Mutating a Nanobody Against an Antitoxin Domain

The target is the antitoxin Xre/MbcA/ParS-like toxin-binding domain-containing protein.

Target sequence: MDILKLDTKTQSNLTLQLFKILENWHLEDIEQLKLLDLYGVIKPRHLCLYKNLYKLFDFDERLIKRTEIILGVSESLGTTFPINKEYGAIWLKRPVKKFKHKTPLELMLSGDTGMMRVWYFLDCTQGWKN

Starting nanobody, numbered sequentially along the chain: QVQLVETGGGLVQAGGSLRLSCAASGNLSGVLGMGWFRQAPGKQRELVAAIYLSGLLRYADSVKGRFTISRDNTKGSVYLQMNSLKPEDTAVYYCAAFYILSTGSLYTYWGRGTQVTVSS

The two are predicted to dock like this:
Amino acid sequence: MDILKLDTKTQSNLTLQLFKILENWHLEDIEQLKLLDLYGVIKPRHLCLYKNLYKLFDFDERLIKRTEIILGVSESLGTTFPINKEYGAIWLKRPVKKFKHKTPLELMLSGDTGMMRVWYFLDCTQGWKN
Amino acid sequence: QVQLVETGGGLVQAGGSLRLSCAASGNLSGVLGMGWFRQAPGKQRELVAAIYLSGLLRYADSVKGRFTISRDNTKGSVYLQMNSLKPEDTAVYYCAAFYILSTGSLYTYWGRGTQVTVSS
């Protein structure tokens, strides 16, 4: 009977993909920890041990949820800026009128609700193409 | 490899209901989520609803409140309950599985699709 649960190999693949995304967004380690909801749980100086799989995350429901949102935002940014991927990273750090002139990154750093608002916004611009 | 088989499409009058089912088989260990997309003639394929491993849900604005996605984790199946159907919902509905490959890249597996036709 198949159970929809992450196995160890999949968790490792997700970990590598997560850090590839977060590094491509040019985020400091503290920002990366905040997006993963691990700030105050993992010290910034220890984050590299997880990035190279020397230590493994325990993918509980909360970390899985943050992972899904980060992957979703990354995919939507790729659709929005298909030619130059750096524009996605720049866009995350640029004030947006609909966000009351906050940056998308500021919203994402505020928690689950802010992260979902950014993901929803990117989908709602589906008529806007690169 | 993941195979997806949709069932439950058909012809229904406006205001009616349909329930779509999608059975997934193959190596499901990399599945991060499943969902439904639809494509009407002359339009681009669009997300309808998705359910992720964490239980996170996504709905298109046009179906919010009328459609409900659910899953059976023991069978690897997802369902789309479509209520208050409108002629605008007429489309081919595709099951999709969001997968992380061993390379770390994301990939989407697609079913063959099932036709939903809503008559006025």
């Amino acid at each position: 009977m198949d159970i929809l649960k992450l196995d160890t190999k999949t968790q490792s693949n997700l970990t590598l993909q997560l850090f590839k995304i977060l590094e491509n967004w040019h985020l400091e380690d503290i920002e990366q920890l905040k997006l993963l909801d691990l700030y105050g749980v993992i010290k910034p100086r220890h984050l590299c041990l997880y990035k190279n799989l020397y230590k493994l995350f325990d993918f509980d429901e909360r970390l899985i949820k943050r992972t899904e949102i980060i992957l979703g935002v990354s995919e939507s940014l790729g659709t929005t800026f298909p030619i130059n991927k750096e524009y996605g990273a720049i866009w995350l750090k640029r004030p947006v009128k609909k966000f009351k002139h906050k940056t998308p990154l500021e919203l994402m750093l505020s928690g689950d609700t802010g992260m979902m608002r950014v993901w929803y916004f990117l989908d709602c611009t589906q008529g806007w193409k690169n | 490899q993941v195979q997806l088989v949709e069932t439950g499409g058909g012809l229904v009058q406006a205001g009616g209901s349909l329930r779509l089912s999608c059975a997934a088989s193959g190596n499901l260990s990399g599945v991060l989520g499943m969902g439904w997309f639809r494509q009407a003639p002359g339009k681009q394929r669009e997300l309808v609803a998705a359910i992720y491993l964490s239980g996170l849900l996504r709905y298109a604005d046009s179906v919010k409140g009328r459609f409900t996605i659910s899953r059976d984790n023991t069978k690897g199946s997802v369902y789309l309950q479509m209520n208050s159907l409108k002629p605008e919902d007429t489309a081919v509905y595709y099951c999709a599985a969001f997968y992380i490959l061993s390379t770390g890249s994301l990939y989407t597996y697609w079913g063959r699709g099932t036709q939903v036709t809503v008559s006025s």

All structures and binding outcomes here are predicted from models of the complex, not measured.

The mutant Leu28His + Tyr52Lys + Leu106Asn comes out about level with the starting sequence in the prediction. Binder residue 28 in CDR1 moves from target Leu4 to Met1, while Lys52 in CDR2 keeps the tyrosine's contacts with target Glu68 and Trp119. In CDR3, Asn106 trades packing against target Leu71 and Glu75 for a hydrogen bond to Gln17. The pose shifts, and the parent sequence is retained.

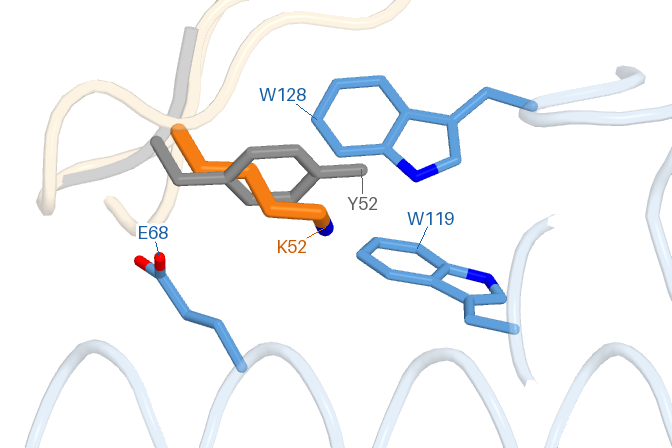
Tyr52Lys near target Glu68, Trp119 and Trp128, with the old side chain gray, the new one orange and the target blue. These views use one predicted model apiece and draw its polar contacts as dashes; the text goes by what most predictions agree on, which may be fewer bonds.

Ile100Val is favored by the calculation and becomes the parent sequence. Shorter by one carbon, this CDR3 side chain still touches target Leu14 but exchanges Asn13 for Thr10. Binder Ser29 gains a hydrogen bond to target Asp7, and binder Leu32 moves from target Leu14 to Glu68. The benefit may lie in these neighboring adjustments.

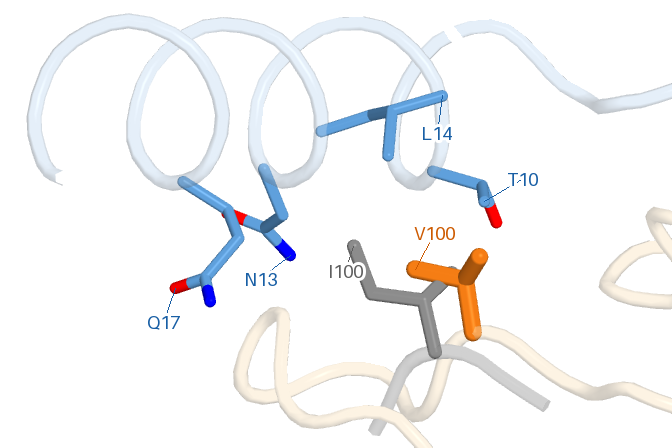
Ile100Val beside target Thr10, Asn13, Leu14 and Gln17.

Predicted affinity is far lower for Leu56Gly, which is discarded. The CDR2 leucine rests against target Met116, whereas glycine makes no lasting contact, and binder Ser54 also loses touch with target Ile64. Removing a hydrophobic side chain and loosening the loop probably both contribute.

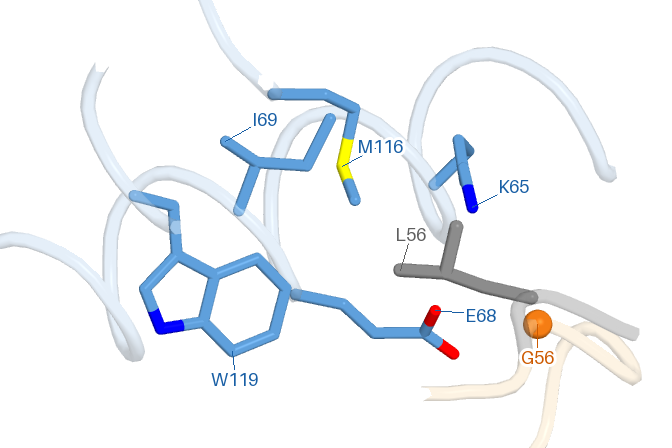
Leu56Gly with target Lys65, Glu68, Ile69, Met116 and Trp119.

Ser29Gly + Val100Leu falls far behind in the prediction and is dropped. Binder Ser29 holds target Asp7 through side-chain and backbone hydrogen bonds; glycine replaces these with a backbone bond to target Thr10. Leu100 keeps the valine's partners and adds target Asn13. Either lost polar bonds or the leucine's different shape could be responsible.

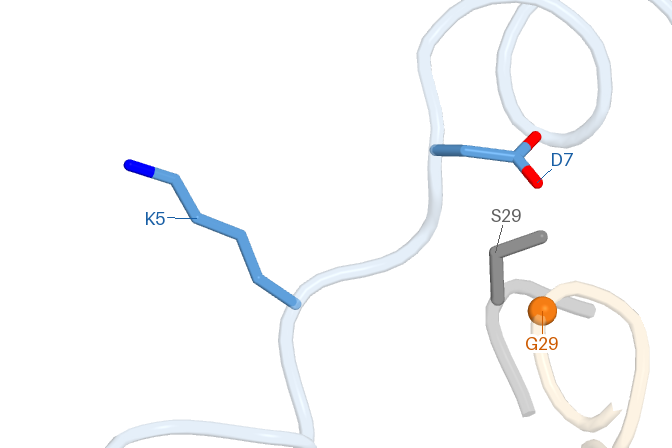
Ser29Gly near target Lys5 and Asp7.

The calculation disfavors Leu32Tyr + Gly104Arg, so the parent sequence stays. The larger ring at binder position 32 leaves target Glu68 for Leu71. Arg104 reaches target Leu16, where glycine only grazes Asn13 and Gln17, and binder Val100 slips from target Thr10 to Asn13. The added bulk may disturb the fit of both loops.

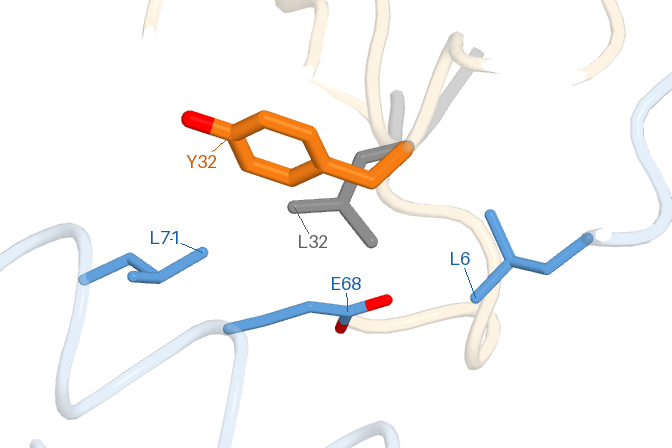
Leu32Tyr among target Leu6, Glu68 and Leu71.

Ser54Asn + Arg58Phe + Ser102Asn is strongly disfavored by the calculation and is set aside. No reliable complex emerges, so only the parent's contacts can be read. Binder Ser54 nestles against target Ile64 and Lys65 and bonds to Glu68 through both hydroxyl and backbone. Binder Arg58 lies on target Trp119 and forms a salt bridge with Asp123, while the Ser102 backbone bonds to target Asn13. Disruption at any of these sites could matter.

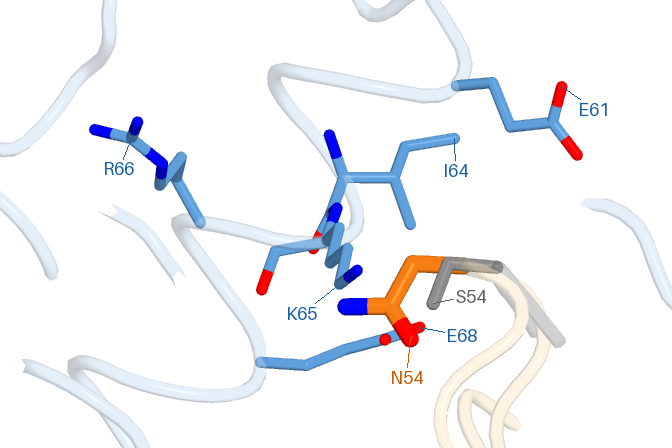
Ser54Asn laid onto the parent's pose, near target Glu61, Ile64, Lys65, Arg66 and Glu68.

Gly33Ala + Arg58Met + Phe98Arg comes out ahead in the prediction, and all three mutations enter the parent sequence. Binder positions 33 and 98, previously without stable contacts, now both meet target Trp128. Arg98 also forms a salt bridge with target Glu75 and bonds to the Lys129 backbone. Met58 gives up the bridge to target Asp123 but lies against Trp119, Tyr120 and Cys124, a surface suited to a flexible nonpolar chain. Binder Phe37 and Ala50 also reach target Trp128, and binder Leu47 meets target Thr125. Enclosing the tryptophan plausibly helps, though no single mutation can be credited.

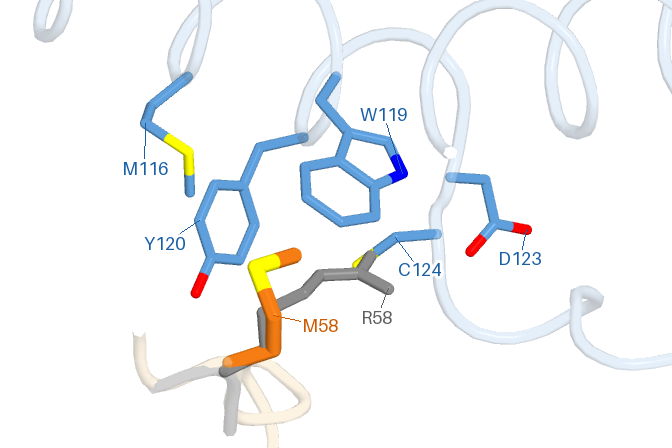
Arg58Met with target Met116, Trp119, Tyr120, Asp123 and Cys124.

The reversion Val100Ile leaves predicted affinity essentially unchanged, and valine is kept. Isoleucine again touches target Asn13 and Leu14, and binder Leu32 returns from target Glu68 to Leu14. Valine's earlier advantage thus seems to depend on the surrounding sequence.

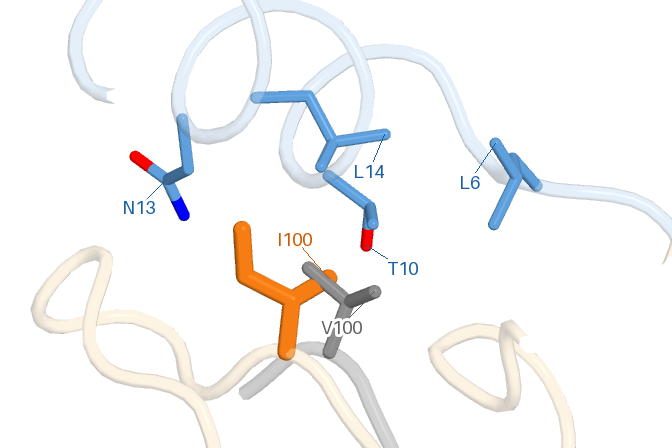
Val100Ile beside target Leu6, Thr10, Asn13 and Leu14.

For Ser54Gly + Thr103Asp, predicted affinity is much lower, and neither mutation is kept. Gly54 preserves the backbone bond to target Glu68 but loses the hydroxyl bond and the packing against Ile64 and Lys65. Binder residue 103 only brushes target Asn13 in either form, making the missing serine the likelier cause, although the added charge may contribute.

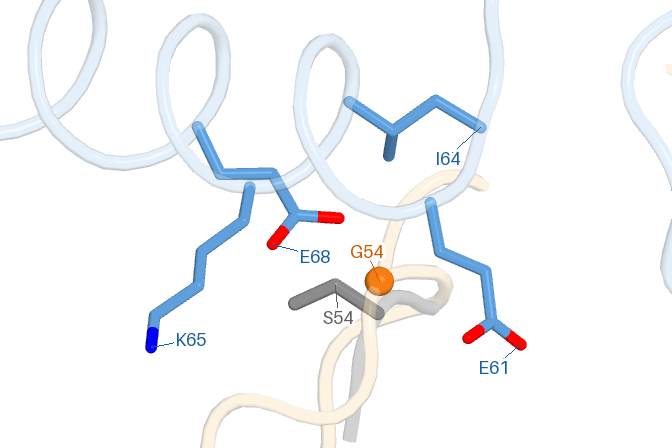
Ser54Gly near target Glu61, Ile64, Lys65 and Glu68.

Tyr52Lys on its own comes out behind in the prediction and is not adopted. Lysine still lies against target Glu68 and Trp119, but lacks the hydrogen bond that tyrosine now makes to Trp128. That bond is absent from the starting complex, which may explain why the earlier mutant containing Lys52 holds level.

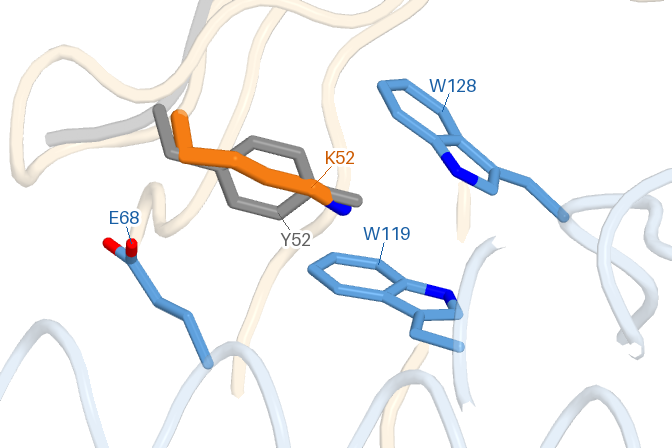
Tyr52Lys with target Glu68, Trp119 and Trp128.

The calculation barely distinguishes Thr103Ser + Tyr107His + Thr108Gln from the parent sequence, which stands. Binder residue 103 remains peripheral, and residues 107 and 108 release target Asn130. Like threonine, Gln108 lies against target Trp128 and bonds to its backbone. These CDR3 positions appear tolerant.

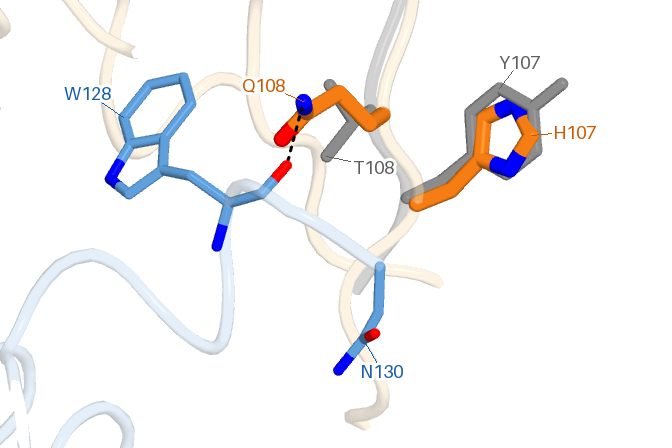
Thr108Gln and Tyr107His near target Trp128 and Asn130.

Ser29Asp + Met58Lys + Val100Glu is heavily disfavored by the calculation and goes no further. Binder residue 29, only lightly engaged in this parent, loses steady contact, and Lys58 loses target Cys124. Glu100 adds contact with target Asn13 and a bond to the Leu14 backbone, but brings a carboxylate to a site that accepts hydrocarbon. Stripping water from new charges may cost more than these contacts return.

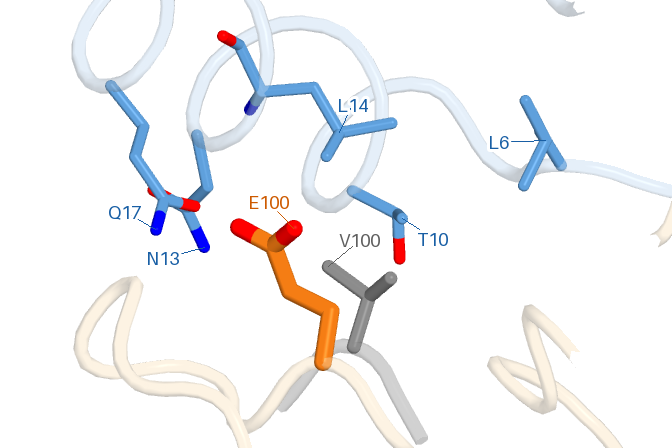
Val100Glu among target Leu6, Thr10, Asn13, Leu14 and Gln17.

Arg98Tyr + Ser102Asp makes little difference to predicted affinity and is not carried forward. Tyr98 stays against target Trp128 and replaces the Glu75 salt bridge with a hydrogen bond, while Asp102 keeps the backbone bond to target Asn13. A positive charge at binder position 98 therefore seems dispensable, at least in this pairing.

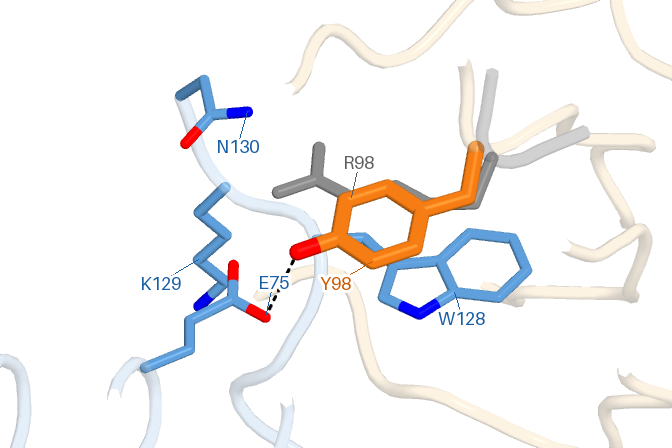
Arg98Tyr with target Glu75, Trp128, Lys129 and Asn130.

Val31Tyr roughly ties with the parent sequence in the prediction, so valine remains. The CDR1 side chain switches from target Leu4 to Ile3, and binder Leu28 also leaves Leu4. New bonds from the backbones of binder Arg45 and Gly104 to target Gln126 and Gln17, respectively, may offset the lost packing.

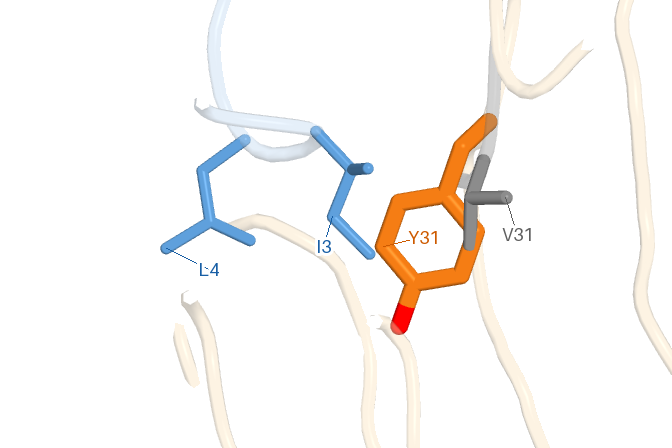
Val31Tyr beside target Ile3 and Leu4.

Ser29Thr + Ser54Asp + Tyr107Trp trails far behind in the prediction and is abandoned. It yields no dependable pose, so its contacts are unknown. Asp54 would put a carboxylate where serine bonds to target Glu68, making repulsion a plausible cause. Changes at binder position 29, near target Asp7, and position 107, against target Asn130, cannot be excluded.

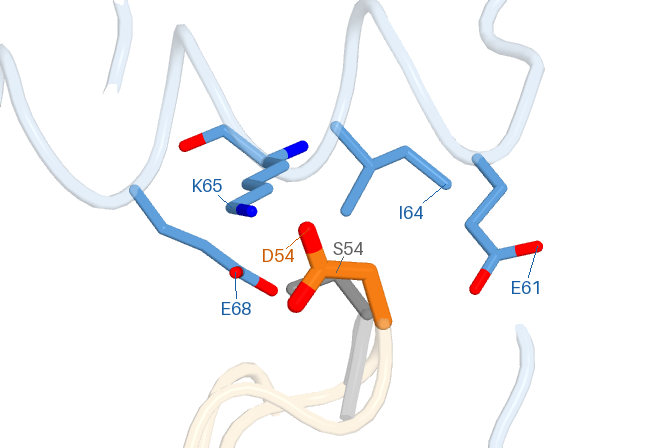
Ser54Asp laid onto the parent's pose, near target Glu61, Ile64, Lys65 and Glu68.

Predicted affinity is higher for Ser102Asp + Tyr107Gln, and both mutations are kept. Asp102 retains the backbone bond to target Asn13, while Gln107 gives up the tyrosine's contact with target Asn130. Elsewhere, binder Leu32 gains target Leu6, binder Phe37 gains target Lys129, and framework Asn73 forms a backbone bond with target Leu4. The mutated residues' own contacts do not explain the gain.

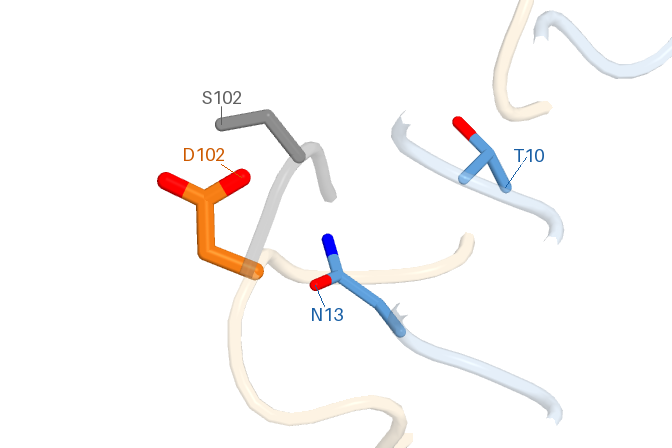
Ser102Asp near target Thr10 and Asn13.

The best design carries Gly33Ala + Arg58Met + Phe98Arg + Ile100Val + Ser102Asp + Tyr107Gln. It comes out far ahead of the start in the prediction, with a confidently modeled interface.

Final sequence: QVQLVETGGGLVQAGGSLRLSCAASGNLSGVLAMGWFRQAPGKQRELVAAIYLSGLLMYADSVKGRFTISRDNTKGSVYLQMNSLKPEDTAVYYCAARYVLDTGSLQTYWGRGTQVTVSS

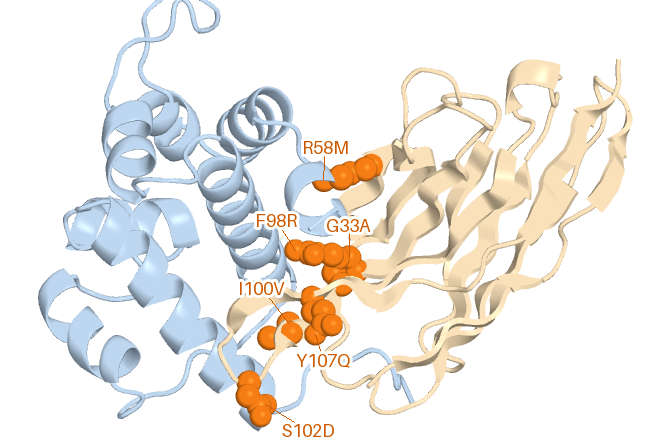
The whole final complex, with the target pale blue, the binder pale orange and side chains that differ from the start as orange spheres.

Against this target, the predictions favor hydrophobic Leu56 against target Met116 and Tyr52 bonding to target Trp128, each supported by a single mutation. They also appear to favor a small hydroxyl at binder position 54 for target Glu68, since every mutant replacing Ser54 fares far worse, though always alongside other changes. Target Trp128 is best served by a surround of binder Ala33, Phe37, Ala50 and Arg98, with arginine or tyrosine at 98 reaching target Glu75. Nonpolar Met58 suits target Trp119 and Cys124, valine or isoleucine at 100 suits target Leu14, and Ser29 can bond to target Asp7. Binder positions 31, 103, 107 and 108 allow some variation. The predictions argue against glycine at 54 or 56 and lysine at 52 and, less certainly, against acidic residues at 54 or 100 and added bulk at 32 and 104 together.